# Mutating a minibinder against general stress protein CsbD

The target is the bacterial general stress protein CsbD.

Target sequence: MSSLNNTSVELHDAWQRLGQRWEDAKSLWNDPVRWNFEKEHWAPLEGQVQATQREMEQLAQVIAQAQRSVK

Starting binder sequence: SDEDQKEFNKLAEEIVNAKSKKELKEAQKKLKNFVDEKLEEKRPSLAPLPPLVSLFKNTLDMAFIISDATDSSEAKRLILSGVGDLFSLVINQ

Here is the predicted structure of the unmutated complex.
């Protein structure tokens, strides 16, 4: 349980750092190709991060319930 | 490990410094092969985390699309550095 929660926190932190790198990179890459890339490729990854964190949290709950049922 | 992140960064610099489309594709292939080898090496510890592995693979693919689409070496370096941090998280599970 705690290791999955730790991984979720670490993912959040790593993604925040990558997100800042993305914002900085956009200042260096500012044309219609970048606008389309952001919509088609970057934005879906933001959704996938949130889904991944939710799946890890759900797995932590399943493990905790299974541990209680064995006891 | 520190060694694995250092190797990632070394291979990523080949992508940043590529001077032709051929060099770029070769550098991308080298990094992809290295990543695939490390993910397979770590398969037992990653088995309960398929969504994390999928997210990382899609993030790496995104970084390759950026490296194809921009001539800015600094933009490439910024993105690949961040992907390297995510790589380190994934292989240290």
């Amino acid at each position: 349980m705690s290791s999955l929660n730790n991984t979720s926190v670490e993912l959040h932190d790593a993604w925040q750092r990558l997100g800042q790198r993305w914002e900085d990179a956009k200042s260096l890459w500012n044309d219609p190709v970048r606008w389309n890339f952001e919509k088609e490729h970057w934005a879906p990854l933001e959704g996938q991060v949130q889904a991944t964190q939710r799946e890890m949290e759900q797995l932590a709950q399943v493990i905790a319930q299974a541990q209680r049922s064995v006891k | 490990s520190d060694e694995d992140q250092k190797e990632f960064n070394k291979l990523a610099e080949e992508i940043v410094n590529a001077k032709s489309k051929k060099e770029l594709k070769e550098a991308q292939k080298k990094l992809k092969n290295f990543v695939d080898e490390k993910l397979e090496e770590k398969r037992p510890s990653l088995a309960p985390l398929p969504p994390l592995v999928s997210l990382f693979k899609n993030t790496l693919d995104m970084a390759f699309i950026i490296s194809d689409a921009t001539d800015s070496s600094e933009a490439k370096r910024l993105i690949l550095s961040g992907v390297g941090d995510l790589f380190s998280l994934v292989i240290n599970q």

All structures and changes in binding described here are computed predictions, not measurements.

## Mutant 1: Q93->R

The starting design serves as the first baseline. Q93->R changes the binder's last residue, a loop glutamine that rests against target T7 and hydrogen-bonds to it. As a result of this mutation, predicted affinity toward the target is lost. Arginine keeps both interactions with T7, so the contacts do not explain the decline. Q93 stays.

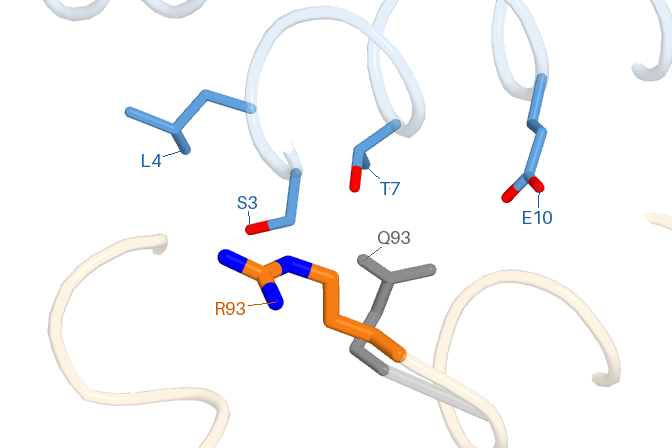
Q93->R near target S3, L4, T7 and E10, with the old side chain in gray, the new one in orange and target residues in blue. Throughout, dashed lines are the polar contacts of just the one model drawn; the description keeps to bonds found in a majority of the models.

## Mutant 2: S81->T

S81->T adds a methyl group to a serine in binder helix 4 that touches and hydrogen-bonds to target R21. The mutation is likely a wash. Threonine still lies against R21 but lacks the hydrogen bond, which suggests that the bond is worth little or that the added methyl compensates for it. The baseline is unchanged.

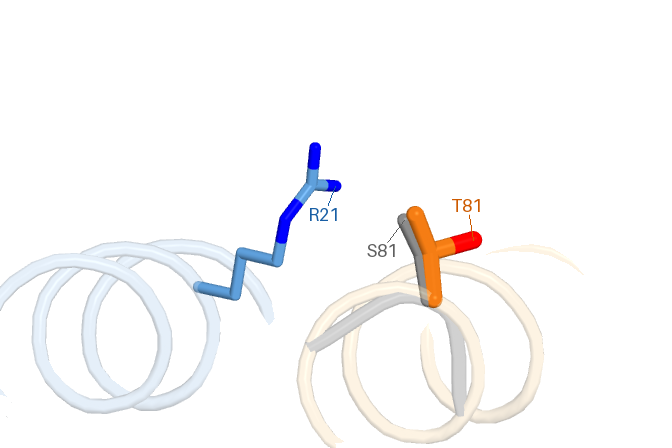
Binder S81->T beside target R21.

## Mutant 3: A69->Q

A69, at the end of binder helix 3, touches target W29. Should A69->Q be made, recognition of the target is predicted to improve. Glutamine keeps the contact with W29 and also reaches target V33. Its longer side chain probably covers more of this hydrophobic patch while leaving the amide accessible to water. This mutant becomes the baseline.

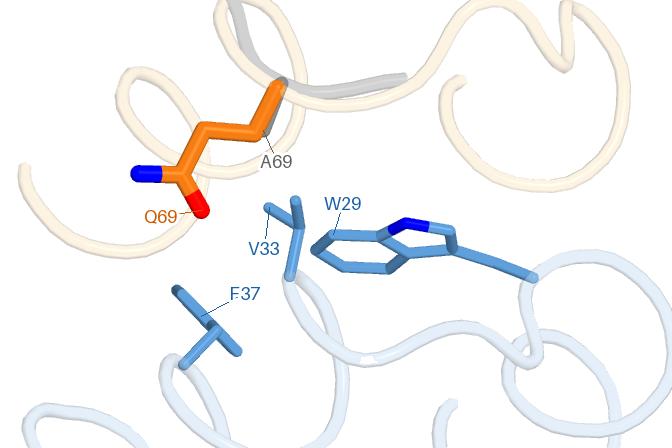
Binder A69->Q with target W29, V33 and F37.

## Mutant 4: I65->V, A75->M, Q93->Y

I65->V shortens a helix 3 residue that meets target F37 and H41. A75->M enlarges a helix 4 residue facing target A25 and L28, and Q93->Y replaces the terminal hydrogen-bond partner of target T7. With these installed, the design is expected to prove a far inferior binder.

V65 loses H41, M75 trades L28 for target W29, and Y93 touches target L4 and T7 without the hydrogen bond. Binder I66 also parts from W29, and binder Q69 from target V33. Methionine may crowd the W29 patch, but no single mutation can be blamed. None is kept.

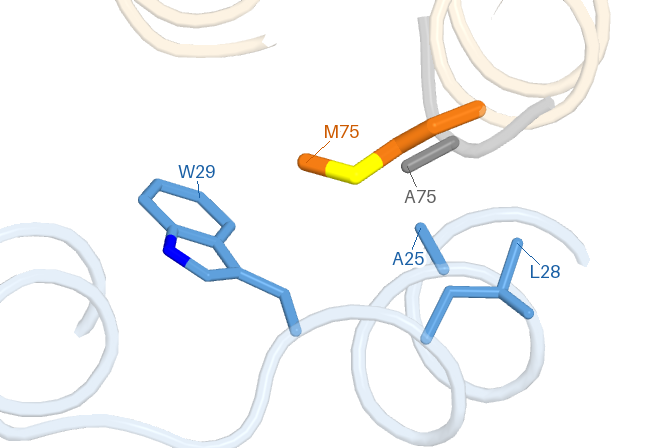
Binder A75->M with target A25, L28 and W29.

## Mutant 5: L52->V

L52, early in binder helix 3, contacts target L11. The complex formed with the binder bearing L52->V is likely no different in strength from the baseline complex. Valine meets target M56 instead, while binder Q93 gains a hydrogen bond to target E10 and binder L55 loses target T52. These exchanges plausibly cancel. L52 is retained.

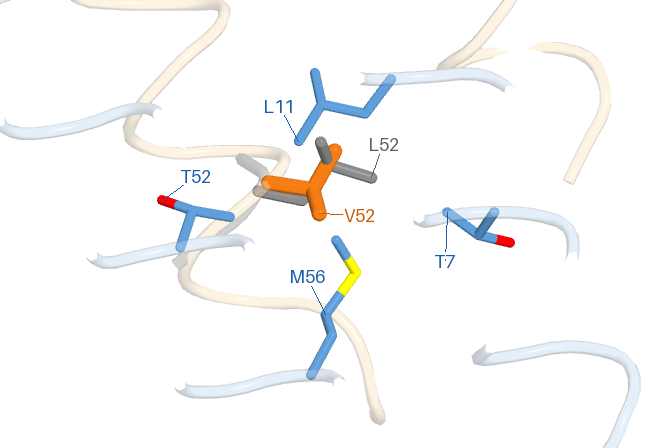
Binder L52->V among target T7, L11, T52 and M56.

## Mutant 6: L49->F, I79->Q, S81->L

L49->F alters a binder loop residue that touches target M56. In helix 4, I79->Q replaces a side chain seated against target W22 and A25, and S81->L replaces one that only grazes target R21 in this baseline. Versus the baseline, the combination is predicted to bind worse.

F49 shifts to target L4 and T7, and L81 leans on R21. Q79 keeps W22 and hydrogen-bonds to the R21 backbone, but loses A25. Placing an amide in a hydrophobic site may cost more than that bond repays, although this mutation is not isolated. The set is dropped.

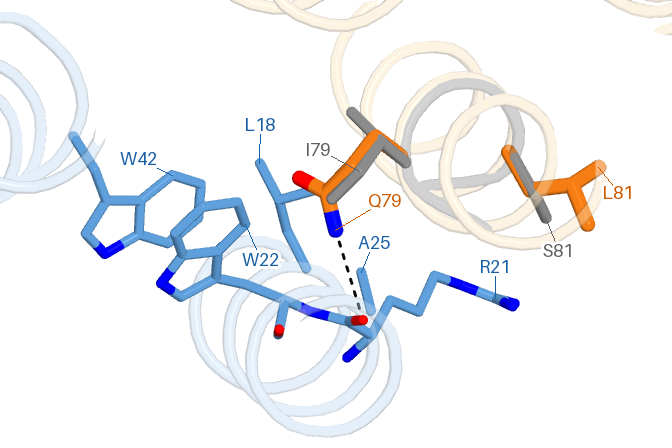
Binder I79->Q and S81->L with target L18, R21, W22, A25 and W42.

## Mutant 7: P48->L, M62->W, I79->V

P48->L changes a loop proline touching target M1, and M62->W enlarges the helix 3 residue lodged among target F37, W42 and L45. I79->V trims the helix 4 partner of target W22 and A25. As a result of these mutations, computed affinity is neither gained nor lost.

W62 adds target L18, W22 and H41 to the methionine's contacts, but L48 and V79 only skim the target. Binder L55 trades target T52 for W15, while binder Q69 and T70 lose target V33 and W29, respectively. Gains around the tryptophan may offset losses elsewhere. The baseline stands.

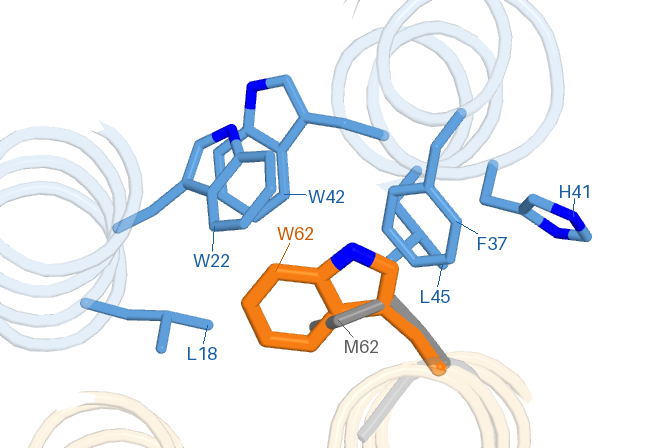
Binder M62->W among target L18, W22, F37, H41, W42 and L45.

## Mutant 8: L55->G

L55->G removes a helix 3 side chain that nestles among target L11, Q48, V49 and T52. The mutation is likely a major setback. Glycine retains only a faint contact with T52, and binder S54 loses its hydrogen bond to Q48, although binder L86 picks up target A14. The probable cause is an emptied hydrophobic site, perhaps compounded by glycine's tendency to weaken helices. L55 stays.

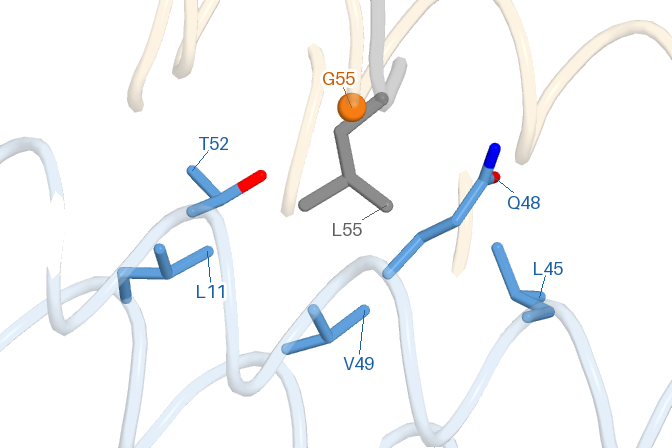
Binder L55->G with target L11, L45, Q48, V49 and T52.

## Mutant 9: L55->Y

L55->Y puts an aromatic ring in place of the same leucine, between target L11, Q48, V49 and T52. Should it be made, modelled recognition of the target will deteriorate. Tyrosine gives up T52 but reaches target W15 and L45, and binder L49 gains target L4. Broader contact is apparently not enough: the ring may fit awkwardly, or its hydroxyl may be costly to bury among nonpolar residues. The mutation is discarded.

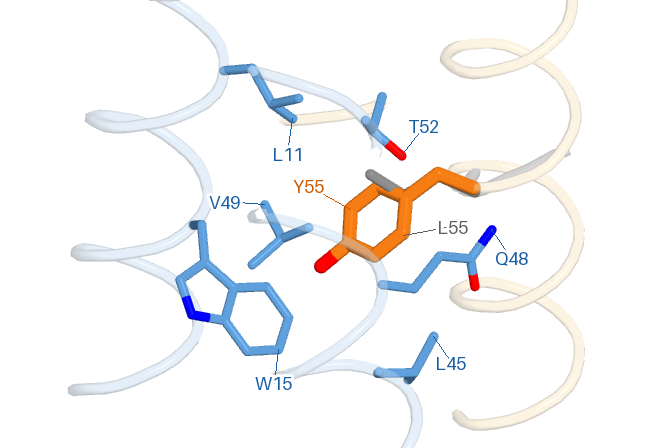
Binder L55->Y with target L11, W15, L45, Q48, V49 and T52.

## Mutant 10: I65->A

I65, in binder helix 3, spans the rings of target F37 and H41. With I65->A installed, the design is predicted to be an inferior binder. Alanine reaches only F37, while binder L55 loses target T52 and binder Q69 loses target V33. Valine also lets go of H41 in mutant 4, so this position seems to need enough bulk to cover both rings. I65 is kept.

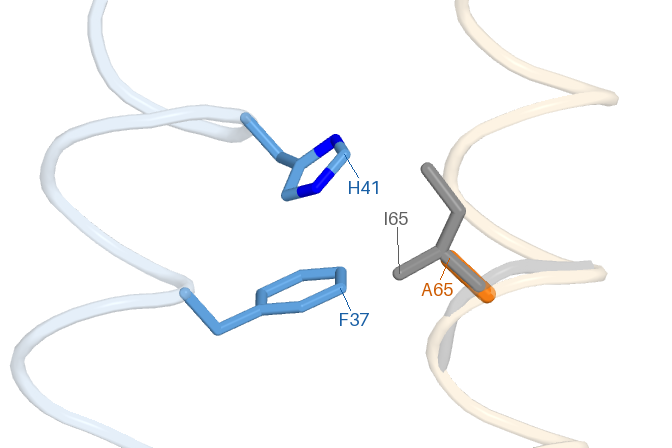
Binder I65->A facing target F37 and H41.

## Mutant 11: T59->L, Q69->E, Q93->H

In helix 3, T59->L replaces a residue lightly brushing target W15, L18 and L45, and Q69->E puts a charge on the partner of target W29 and V33. Q93->H changes the terminal residue that touches and hydrogen-bonds to target T7. The resulting complex is likely much looser than with the baseline.

L59 settles against L18, E69 keeps both neighbors, and H93 keeps just the hydrogen bond. Binder L49, L52 and L86 gain contacts, but binder S54 loses its bond to target Q48. A carboxylate beside a hydrophobic patch could be costly, though the contacts do not single out a cause. None of the mutations carries forward.

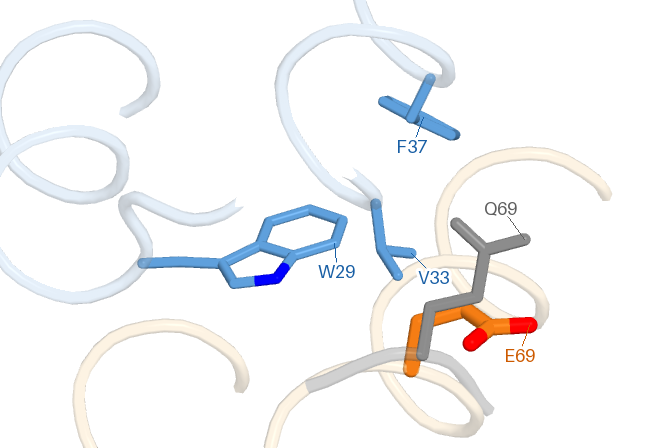
Binder Q69->E with target W29, V33 and F37.

## Mutant 12: S54->Q

S54, in binder helix 3, hydrogen-bonds to target Q48. Versus the baseline, the S54->Q mutant is expected to bind about equally well. Glutamine loses the bond and scarcely meets Q48, while binder S81 makes firmer contact with target R21. The serine's hydrogen bond appears dispensable, perhaps because water can take its place. The baseline keeps S54.

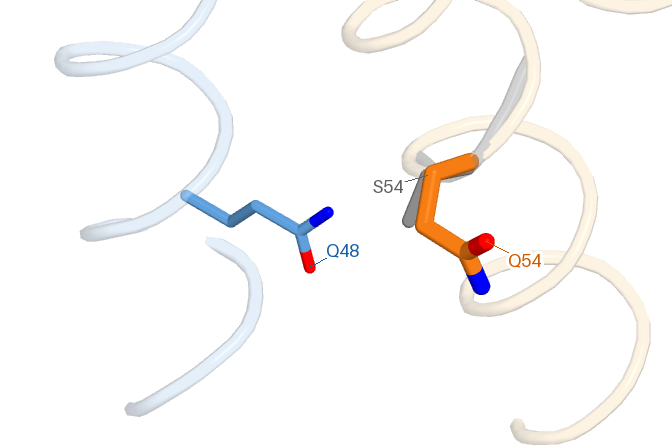
Binder S54->Q beside target Q48.

## Mutant 13: P50->A, D71->S, S81->T

P50->A, at the start of helix 3, and D71->S, in the following loop, change residues with no stable target contact. S81->T changes the helix 4 serine that grazes target R21. As a result of these mutations, predicted affinity is gained.

A50 and S71 still make no lasting contact. T81 rests against R21, which also gains a hydrogen bond from the backbone of binder L78. Since S81->T alone is neutral on the earlier baseline, the benefit may involve the other mutations, perhaps through a shift in how the helices sit. All three enter the baseline.

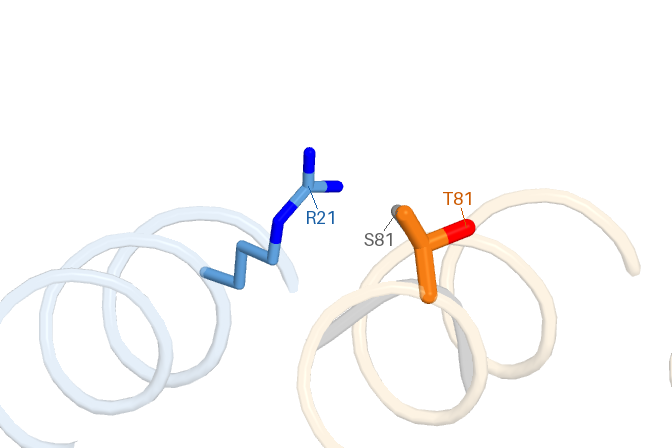
Binder S81->T next to target R21.

## Mutant 14: I66->L

I66->L moves the branch point of a helix 3 side chain surrounded by target W22, W29 and F37. The mutation is likely an improvement. Leucine keeps W29 and F37 and gives up W22, while binder M62 gains target H41 and binder I79 gains target R21. The two isomers are the same size, so leucine's shape or its greater preference for helices probably lets the neighbors seat better. L66 joins the baseline.

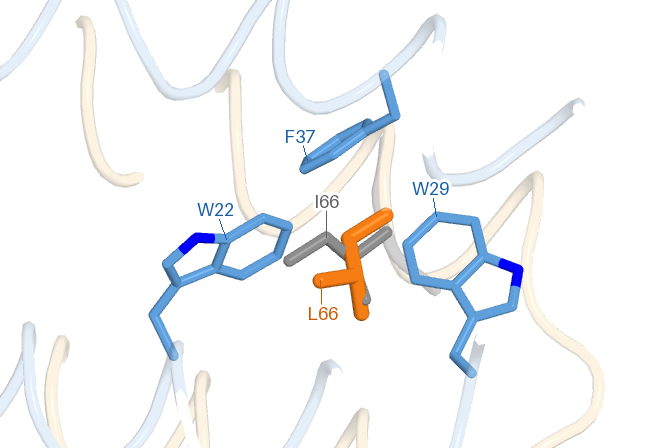
Binder I66->L among target W22, W29 and F37.

## Mutant 15: L89->E

L89, late in binder helix 4, lies against target E10 and L11. Should L89->E be made, recognition of the target is expected to deteriorate. Glutamate gives up that packing and brings its negative charge close to E10. Binder T59 and M62 lose target W15 and H41, respectively, although binder Q93 gains a hydrogen bond to E10. Repulsion and lost hydrophobic contact are the likely costs. L89 remains.

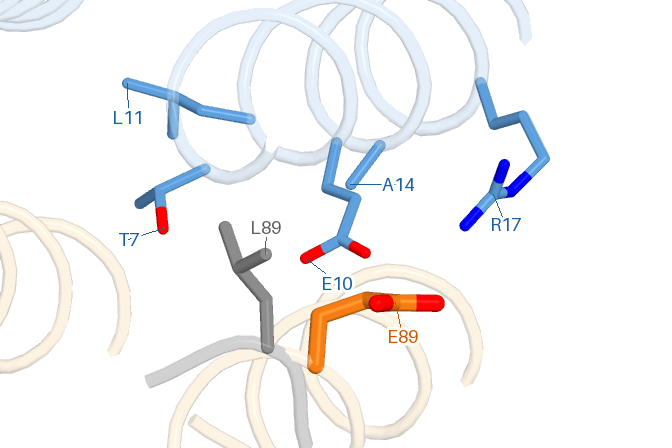
Binder L89->E with target T7, E10, L11, A14 and R17.

## Mutant 16: L55->F

L55->F replaces the helix 3 leucine that contacts target L11, Q48, V49 and T52. With it installed, the design is predicted to prove an equivalent binder. Phenylalanine exchanges T52 for target W15 and L45, while binder S54 loses its bond to Q48 and binder T59 loses W15.

The ring touches the same residues as tyrosine does in mutant 9. Although the baselines differ, this points to the hydroxyl, more than ring size, as tyrosine's liability. L55 is retained.

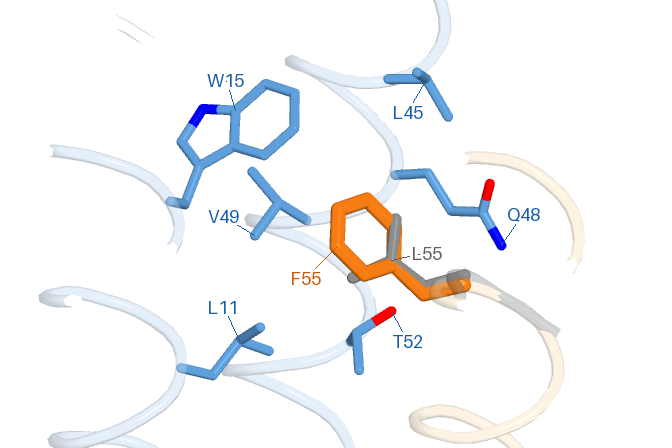
Binder L55->F with target L11, W15, L45, Q48, V49 and T52.

## Mutant 17: Q93->S

Q93->S shortens the binder's terminal residue, which lies against target T7 and hydrogen-bonds to it. The complex bearing this mutation is likely about as tight as the baseline complex. Serine hardly reaches T7 and loses the bond, suggesting that this contact at the chain's end contributes little. The baseline does not change.

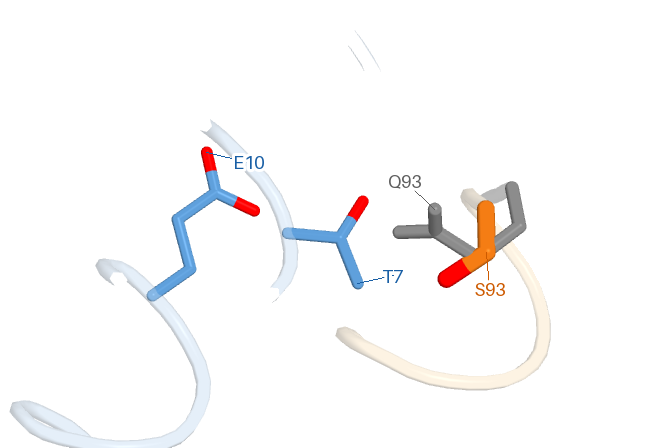
Binder Q93->S near target T7 and E10.

## Mutant 18: I79->F

I79, in binder helix 4, sits against target R21, W22 and A25. Versus the baseline, the I79->F mutant is computed to bind worse. The ring keeps W22 but leaves R21 and A25 for target L18 and W42. Binder L55 and Q93 gain contacts, but binder T59 loses target W15 and the backbone of binder L78 loses its bond to R21. The larger side chain may push helix 4 out of its close fit. I79 stays.

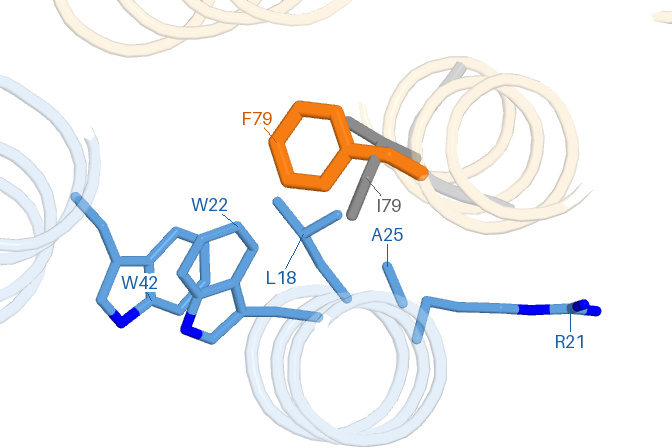
Binder I79->F with target L18, R21, W22, A25 and W42.

## Mutant 19: A75->W

A75, near the start of binder helix 4, contacts target A25. As a result of A75->W, modelled affinity toward the target is lost. Tryptophan adds target L28 and W29, and binder I79 gains target L18, but binder Q69 and T70 lose W29 and binder E74 loses L28. The indole seems to displace existing contacts, echoing the possible crowding by methionine in mutant 4. A75 is kept.

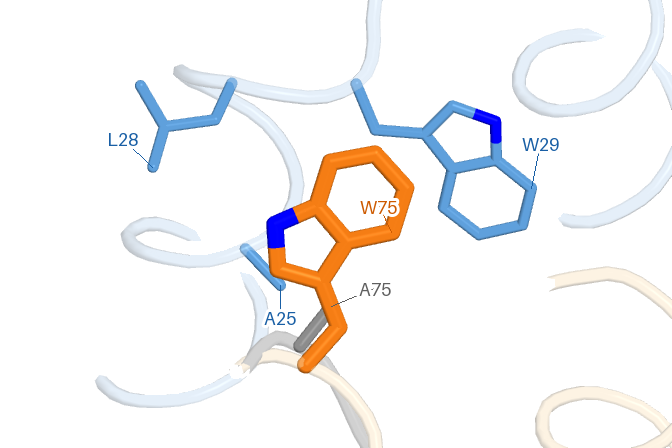
Binder A75->W with target A25, L28 and W29.

## The final design and what CsbD favors

The best design is mutant 14, which carries P50->A, I66->L, A69->Q, D71->S and S81->T. It is predicted to bind far better than the starting design, and its interface is modelled with confidence.

Final binder sequence: SDEDQKEFNKLAEEIVNAKSKKELKEAQKKLKNFVDEKLEEKRPSLAPLAPLVSLFKNTLDMAFILSDQTSSSEAKRLILTGVGDLFSLVINQ

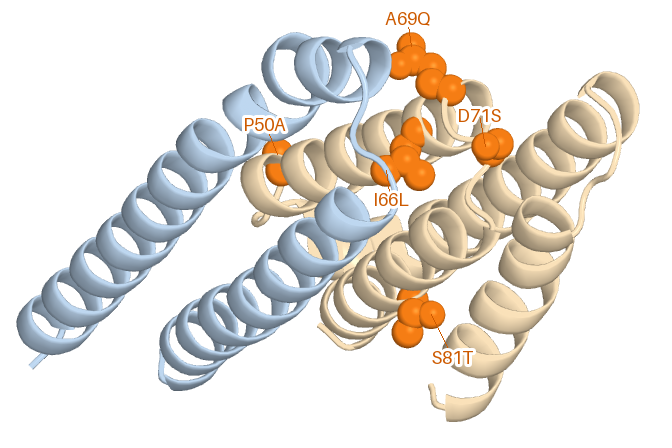
The final complex, with the target in pale blue, the binder in pale orange and side chains that differ from the start as orange spheres.

The predictions favor a largely hydrophobic face on binder helices 3 and 4. On helix 3, position 55 needs a substantial nonpolar side chain, leucine or phenylalanine, against target L11 and V49. Binder M62, I65 and L66 cover the aromatic patch formed by target W29, F37, H41 and W42, with isoleucine preferred over alanine at 65 and leucine over isoleucine at 66. Glutamine at 69 extends this coverage to target V33.

On helix 4, the models favor a small alanine at 75 opposite target A25, a medium aliphatic residue at 79 against target W22, and leucine at 89 beside target E10 and L11. Binder L78 and T81 engage target R21, and binder D85 forms a salt bridge with target R17, whose contribution is untested. The hydrogen bonds from binder positions 54 and 93 appear expendable, although arginine at 93 is disfavored.

The predictions argue against glycine or tyrosine at binder position 55, a truncated side chain at 65, bulky aromatics at 75 or 79, and a negative charge at 89. Across this surface, they favor side chains that fit without displacing their neighbors over those that simply touch more of the target.